# Nanobody variants against Immunity protein 50

Target, Immunity protein 50 from Paenibacillus: MNFIRNFQLISEKISTPIREIDFKFVSSIRYYIDYNKHYDEVSFLEVGYVLEPALEKQRYQVLLGFSEVTLLNLSGFGGSFNQLVGFKINDMKDRNWEANQRYHVHDYENDVMSFYCKTIEVLSIKTIS

Starting nanobody and first baseline, numbered sequentially along the chain: QVQLVESGGGLVQAGGSLRLSCAASGRTYTIRAMGWFRQAQGKEREFVATIRWFESITYYTNSVKGRFTISRDDATNTVYLQMNSLKPEDTAIYYCAAALEPQLRTFNREDKYDYWGQGTQVTVSS

Folding the sequences together gives this model.
């Protein structure tokens, strides 16, 4: 996952390589409109994910930030479990005419969250037991 | 429960430079932005600069643009304010502040910051 900015925050904390299948649940969502580096108003999304690495008993909460979000769809959220099945980050560079839609993020089996974004960044990580 | 500690204040001649530091401790993983406000004697506290965690985007009040630089050390949760070309009008108590929520174009509003330091005095003599 070298396309994710600040990924070293994850790799320093979790000894095994993290895969898309290790992203199990959404624990938090924060959507807001703010300025980018060019002072354009754009959408940002911060998503808290629960990671359950296959070879570890520890669980982690990872906060990912997504810049310049478009086409945000949320479906079926509620209760104590927002489970991701088929979590995937697709690099769209050869399939998109829109430069700001570089990545498509979705969970193709449960389809609880889908959006496009320009960049992806690790904002924080903590161990949860 | 975030604690903020400012340092680096003092007395400096006009035209000089000073670097303020703000170290965050406690539940620092919840911080989304940190910034600086200042209050001159007899005046209301005013916004100086802030840095937003996501994309490390910086905002400045107009009177300090080009002279002040806010920066961040991701590893230590420390924010710096490099103040160059100081003027007597920059004399104030400088307060560090932290926000737990992303800023919504309101980066200069005090009520959007959740934690505050006790302040450090900066005095610029002519």
């Amino acid at each position: 996952m070298n396309f994710i900015r600040n990924f070293q925050l994850i790799s320093e904390k979790i000894s095994t390589p993290i895969r898309e299948i290790d992203f199990k649940f959404v624990s938090s969502i924060r959507y807001y409109i703010d300025y980018n580096k060019h002072y354009d108003e754009v959408s940002f999304l911060e998503v808290g994910y629960v990671l359950e690495p296959a070879l570890e008993k520890q669980r982690y909460q990872v906060l990912l930030g997504f810049s310049e979000v478009t086409l945000l769809n949320l479906s079926g959220f509620g209760g104590s479990f927002n489970q991701l099945v088929g979590f995937k980050i697709n690099d769209m560079k050869d399939r998109n005419w829109e430069a700001n839609q570089r990545y498509h993020v979705h969970d193709y089996e449960n389809d609880v969250m889908s959006f496009y974004c320009k960049t992806i960044e690790v904002l924080s990580i903590k161990t949860i037991s | 429960q975030v604690q903020l500690v400012e340092s680096g204040g003092g007395l400096v001649q006009a035209g000089g430079s000073l670097r303020l530091s703000c170290a965050a401790s406690g539940r620092t993983y919840t911080i989304r932005a940190m910034g600086w406000f200042r209050q001159a004697q007899g005046k209301e506290r005013e916004f100086v600069a802030t840095i937003r965690w996501f994309e490390s985007i910086t905002y400045y009040t107009n009177s300090v643009k080009g002279r002040f630089t806010i920066s961040r050390d991701d590893a230590t949760n420390t924010v710096y304010l490099q103040m160059n070309s100081l003027k007597p009008e920059d004399t104030a108590i400088y307060y560090c502040a932290a926000a737990l929520e992303p800023q919504l174009r309101t980066f200069n509003r005090e009520d959007k910051y959740d934690y505050w330091g006790q302040g450090t005095q900066v005095t610029v003599s002519s």

All structures and binding effects here are computed estimates, untested by experiment.

## 1. Y29E, Y59I, E101G, R105Y

Q: How does the nanobody fare with Y29E, Y59I, E101G and R105Y?

A: It ranks far worse. In the baseline, Tyr29 rests on target Lys126, Tyr59 meets target Tyr39, and Arg105 forms a salt bridge with target Glu41. The variant cannot be placed reliably, so blaming the loss of these contacts is an inference.

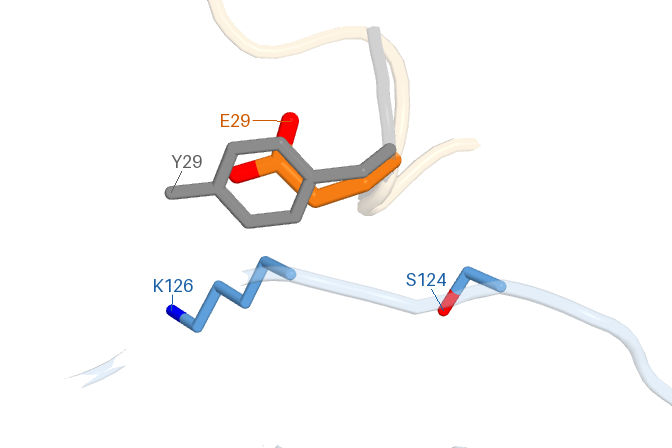
Y29E overlaid on the baseline pose, with the old side chain gray, the new one orange, and target Ser124 and Lys126 blue. Only one of the repeated predictions is pictured each time, with dashes for its possible hydrogen bonds; the text goes by what most predictions agree on, which may be fewer bonds.

## 2. F54L, I57V

Q: What do F54L and I57V do in CDR2?

A: They are predicted to improve binding, and this variant becomes the baseline. Leu54 keeps target Phe44, Gly65, Glu121 and Leu123 while releasing Phe66 and Ser67. Val57 reaches target Lys37 as well as Asn36. The smaller side chains may let the loop settle better, since binder Glu55 gains a hydrogen bond to the target's Lys37 backbone.

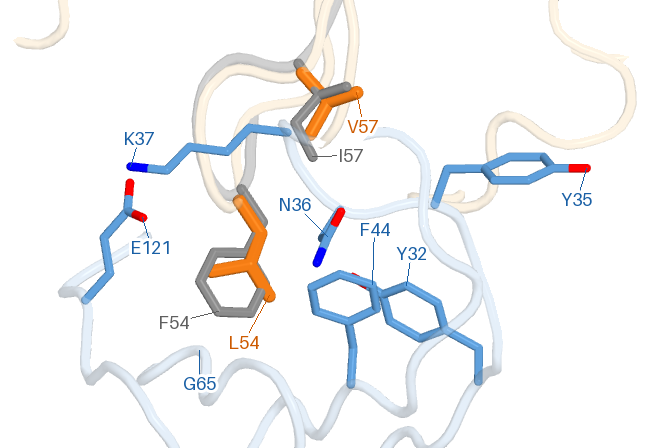
F54L and I57V near target Asn36, Lys37, Phe44 and Gly65.

## 3. R52Y, L104G

Q: What follows from R52Y with L104G?

A: Predicted affinity is much lower, and no dependable pose emerges. Tyrosine cannot reproduce Arg52's salt bridge with target Asp34. Glycine may also loosen CDR3, where Leu104's backbone hydrogen-bonds to that same aspartate.

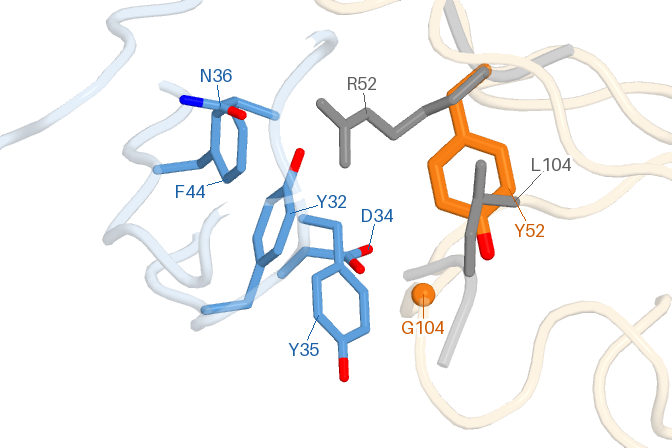
R52Y and L104G near target Asp34, Tyr35 and Phe44.

## 4. Y29L, L54V, Y59M, Q103P

Q: How do Y29L, L54V, Y59M and Q103P affect the complex?

A: They are predicted to destabilize it greatly, leaving its geometry uncertain. Valine may fall short of target Phe44 and Leu123, and proline may distort the loop where Gln103 meets target Tyr32. Replacing both tyrosines also removes aromatic packing surfaces.

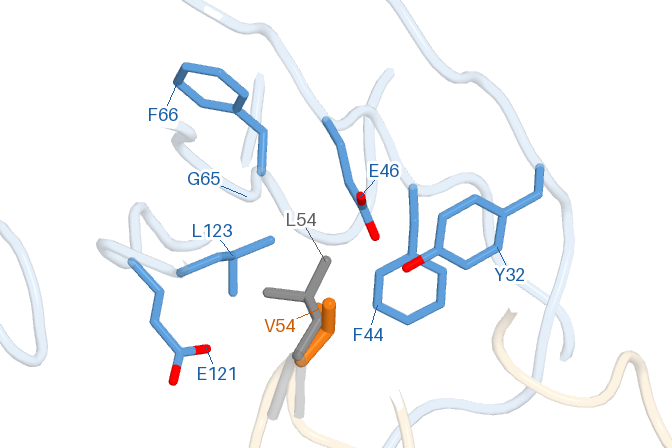
L54V near target Phe44, Gly65, Glu121 and Leu123.

## 5. Y29L, R105G

Q: Where does the pair Y29L and R105G rank?

A: It ranks far worse, with no trustworthy placement. Glycine removes the positive charge paired with target Glu41, and leucine replaces the ring against target Lys126. Either change could be responsible.

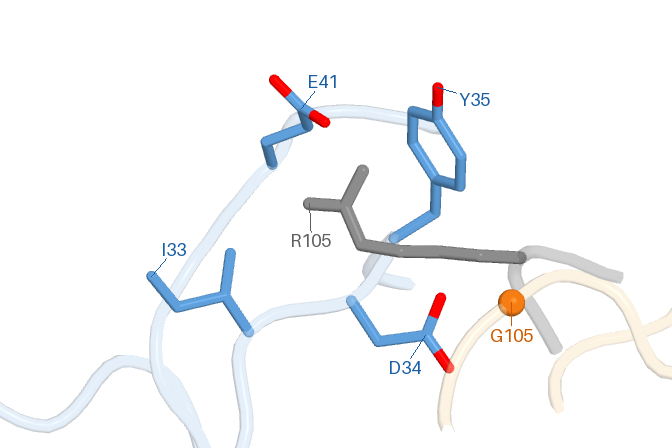
R105G overlaid on the baseline pose, near target Tyr35 and Glu41.

## 6. R32Y, Y59A, L104G, R105V

Q: What happens with R32Y, Y59A, L104G and R105V?

A: The set is predicted to impair binding severely. No pose is reliable enough to inspect, but the variant lacks the arginines that pair with target Glu46 and Glu41, and the ring that lies against target Tyr35 and Tyr39.

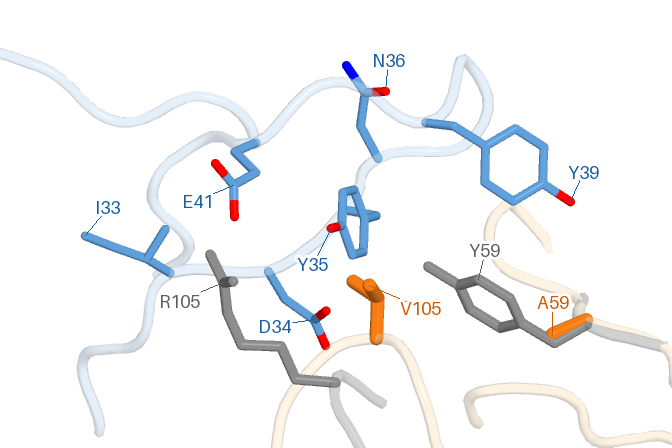
R105V and Y59A overlaid on the baseline pose, near target Tyr35, Tyr39 and Glu41.

## 7. Y29I, P102M, L104F, R105K

Q: How does affinity respond to Y29I, P102M, L104F and R105K?

A: Predicted affinity is far lower. Lys105 keeps the charge yet loses the salt bridge to target Glu41, suggesting that arginine's reach matters. Met102 gives up proline's packing against target Arg30 and Tyr32. New contacts from Ile29 to target Ser124, and from Phe104 to target Tyr35 and Tyr39, do not compensate.

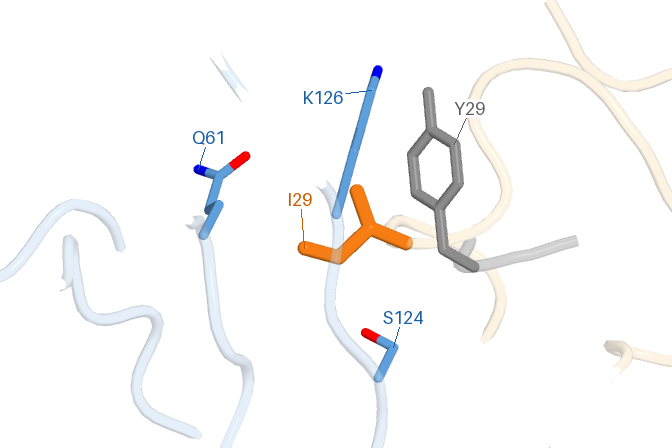
Y29I near target Gln61, Ser124 and Lys126.

## 8. R32K, E55L, Y59W, L100F

Q: What is the effect of R32K, E55L, Y59W and L100F?

A: This variant ranks worse. Lys32 loses the salt bridge to target Glu46, and Phe100 the backbone hydrogen bond to target Arg30. Leu55 trades side-chain hydrogen bonds for packing against target Asn36, while Trp59 keeps tyrosine's partners. The individual costs cannot be separated.

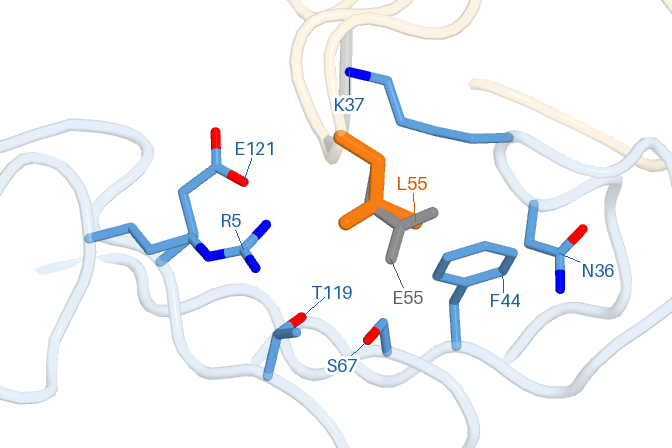
E55L near target Asn36, Lys37, Phe44 and Ser67.

## 9. L54H, Y59H

Q: How do two histidines, L54H and Y59H, fare?

A: They are predicted to destabilize the complex strongly. His54 gains a hydrogen bond to the target's Phe66 backbone, but its polar ring may suit the greasy patch around target Phe44 and Leu123 poorly. His59 leaves target Tyr35 and only grazes Tyr39.

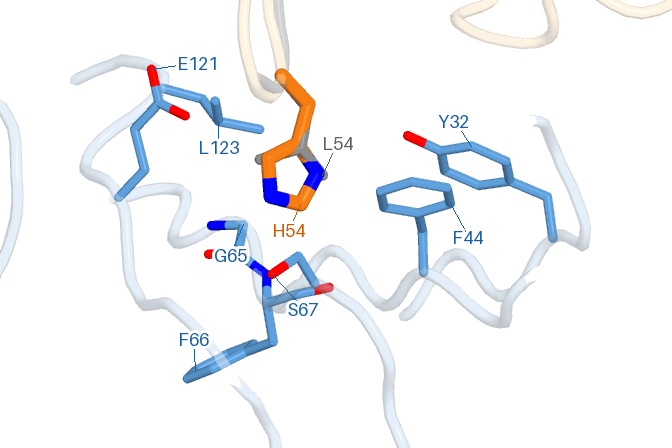
L54H near target Phe44, Gly65, Phe66 and Leu123.

## 10. W53F, E55L, Q103T, F107H

Q: What comes of combining W53F, E55L, Q103T and F107H?

A: Predicted affinity is higher, and all four changes join the baseline. Leu55 loses glutamate's side-chain hydrogen bonds but nestles against target Asn36, Lys37, Phe44 and Ser67, keeping its backbone bond to target Glu121. The other new residues make little or no contact. Leucine's packing is a plausible cause, although E55L also appears in variant 8, which ranks worse.

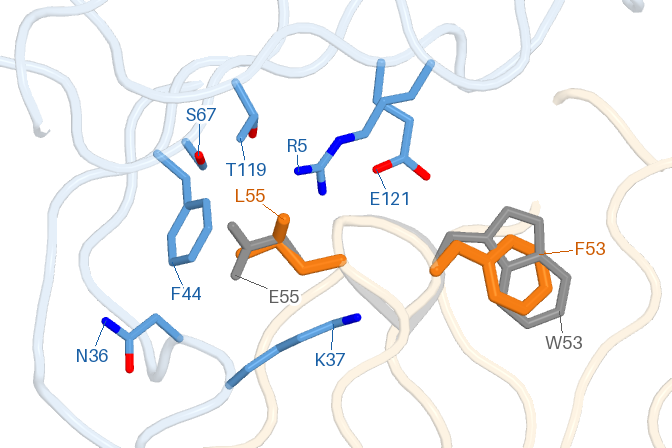
E55L and W53F near target Asn36, Lys37, Phe44 and Glu121.

## 11. Y29A, R52F

Q: How does Y29A with R52F compare with the baseline?

A: It ranks far worse and yields no convincing pose. Phenylalanine can form neither Arg52's salt bridge to target Asp34 nor its hydrogen bond to the target's Tyr35 backbone. Alanine offers target Lys126 little surface.

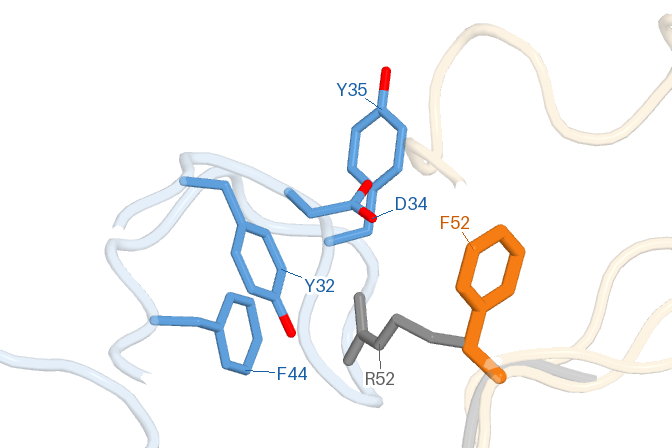
R52F overlaid on the baseline pose, near target Asp34, Tyr35 and Phe44.

## 12. R52K, T58L, L100Y, E101R

Q: What do R52K, T58L, L100Y and E101R do to binding?

A: They are predicted to impair it greatly, and the pose is unresolved. Lysine may not reproduce Arg52's bonding to target Asp34 and Tyr35, while Arg101 could repel nearby target Arg30.

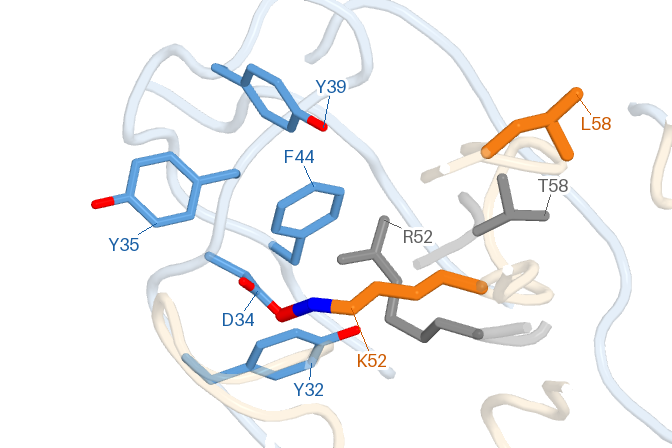
R52K and T58L near target Asp34, Tyr35 and Tyr39.

## 13. R32H, L55N

Q: What results from R32H and L55N?

A: Predicted affinity is lower. His32 touches target Tyr32 but makes a hydrogen bond to target Glu46 in place of a salt bridge. Asn55 retains target Phe44 and Glu121 while losing Asn36, Lys37 and Ser67, so reduced packing may contribute.

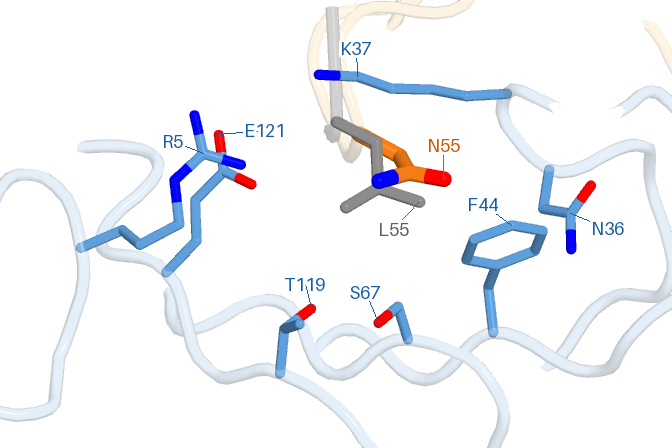
L55N near target Asn36, Lys37, Phe44 and Ser67.

## 14. Y29L, R32Y, L55I, R105I

Q: How does the complex respond to Y29L, R32Y, L55I and R105I?

A: The changes are predicted to destabilize it severely. Target Glu46 and Glu41 lose their arginine partners, as in variant 6. Without a reliable pose, the fit of Ile55 cannot be judged.

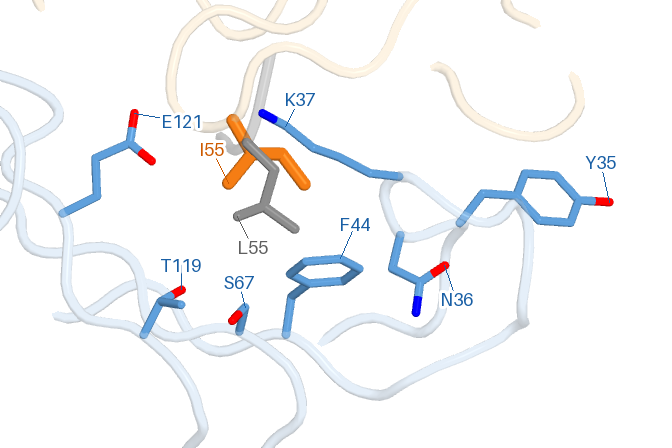
L55I overlaid on the baseline pose, near target Asn36, Phe44 and Ser67.

## 15. L55G, P102G

Q: Where do two glycines, L55G and P102G, leave the design?

A: It ranks worse. Gly55 retains only the backbone bond to target Glu121, and Gly102 loses proline's snug contact with target Arg30 and Tyr32. Binder Leu100 also loses its hydrogen bond to target Arg30, perhaps because the loop is more flexible.

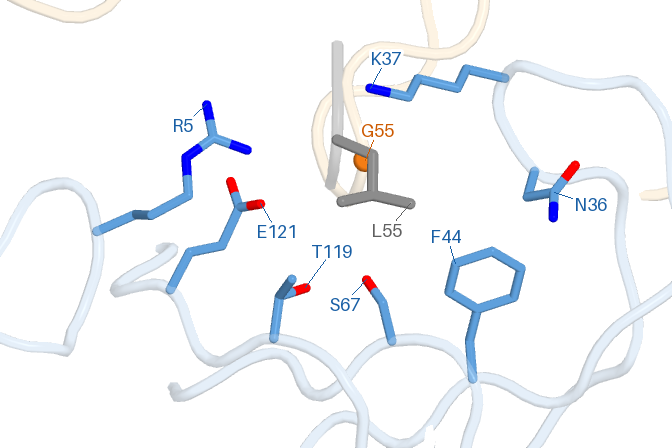
L55G near target Phe44, Ser67 and Glu121.

## 16. V57S, T58D

Q: What is expected from V57S and T58D?

A: Predicted affinity is much lower, with no credible pose. Serine offers less nonpolar surface than Val57 presents to target Asn36, Lys37 and Tyr39. Thr58 bonds to target Tyr39 through its backbone, so the contacts do not explain what aspartate contributes.

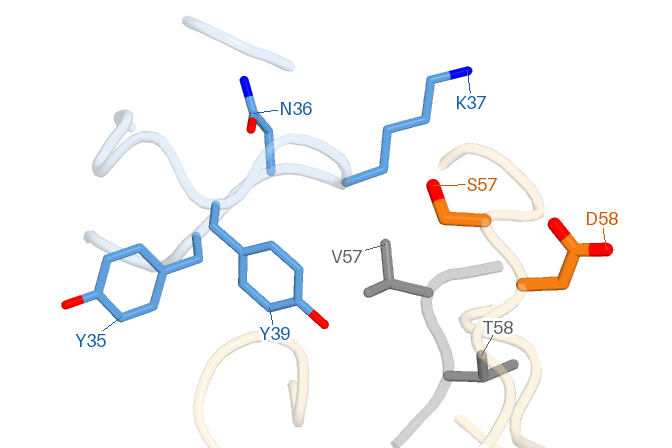
V57S and T58D near target Asn36, Lys37 and Tyr39.

## What the predictions favor

Variant 10 is the best overall, carrying W53F, F54L, E55L, I57V, Q103T and F107H. It ranks far better than the start, and its modelled interface is moderately confident.

Its sequence: QVQLVESGGGLVQAGGSLRLSCAASGRTYTIRAMGWFRQAQGKEREFVATIRFLLSVTYYTNSVKGRFTISRDDATNTVYLQMNSLKPEDTAIYYCAAALEPTLRTHNREDKYDYWGQGTQVTVSS

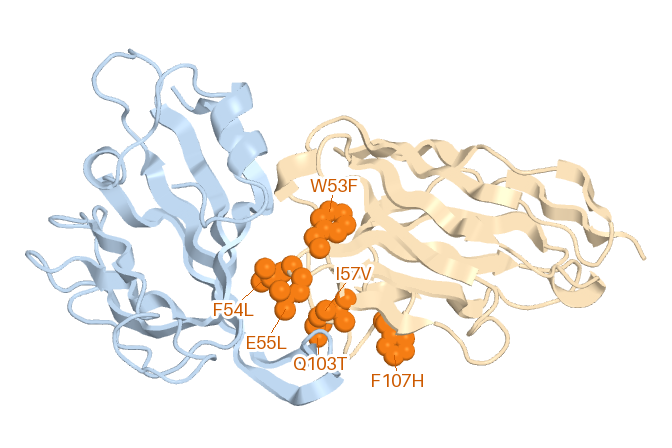
The final complex, with the target pale blue, the binder pale orange and side chains that differ from the start as orange spheres.

The predictions favor arginines at binder positions 32, 52 and 105, facing target Glu46, Asp34 and Glu41 respectively. They also favor aliphatic side chains in CDR2: Leu54 and Leu55 around target Phe44, and Val57 against target Asn36, Lys37 and Tyr39. Binder Pro102 supplies packing against target Arg30 and Tyr32, as Tyr29 does against target Lys126.

They disfavor replacing those arginines, even with lysine, putting polar residues at 54, 55 or 57, and introducing glycine into the contacting loops. Every variant combines changes, so each preference is inferred from recurring patterns and modelled contacts.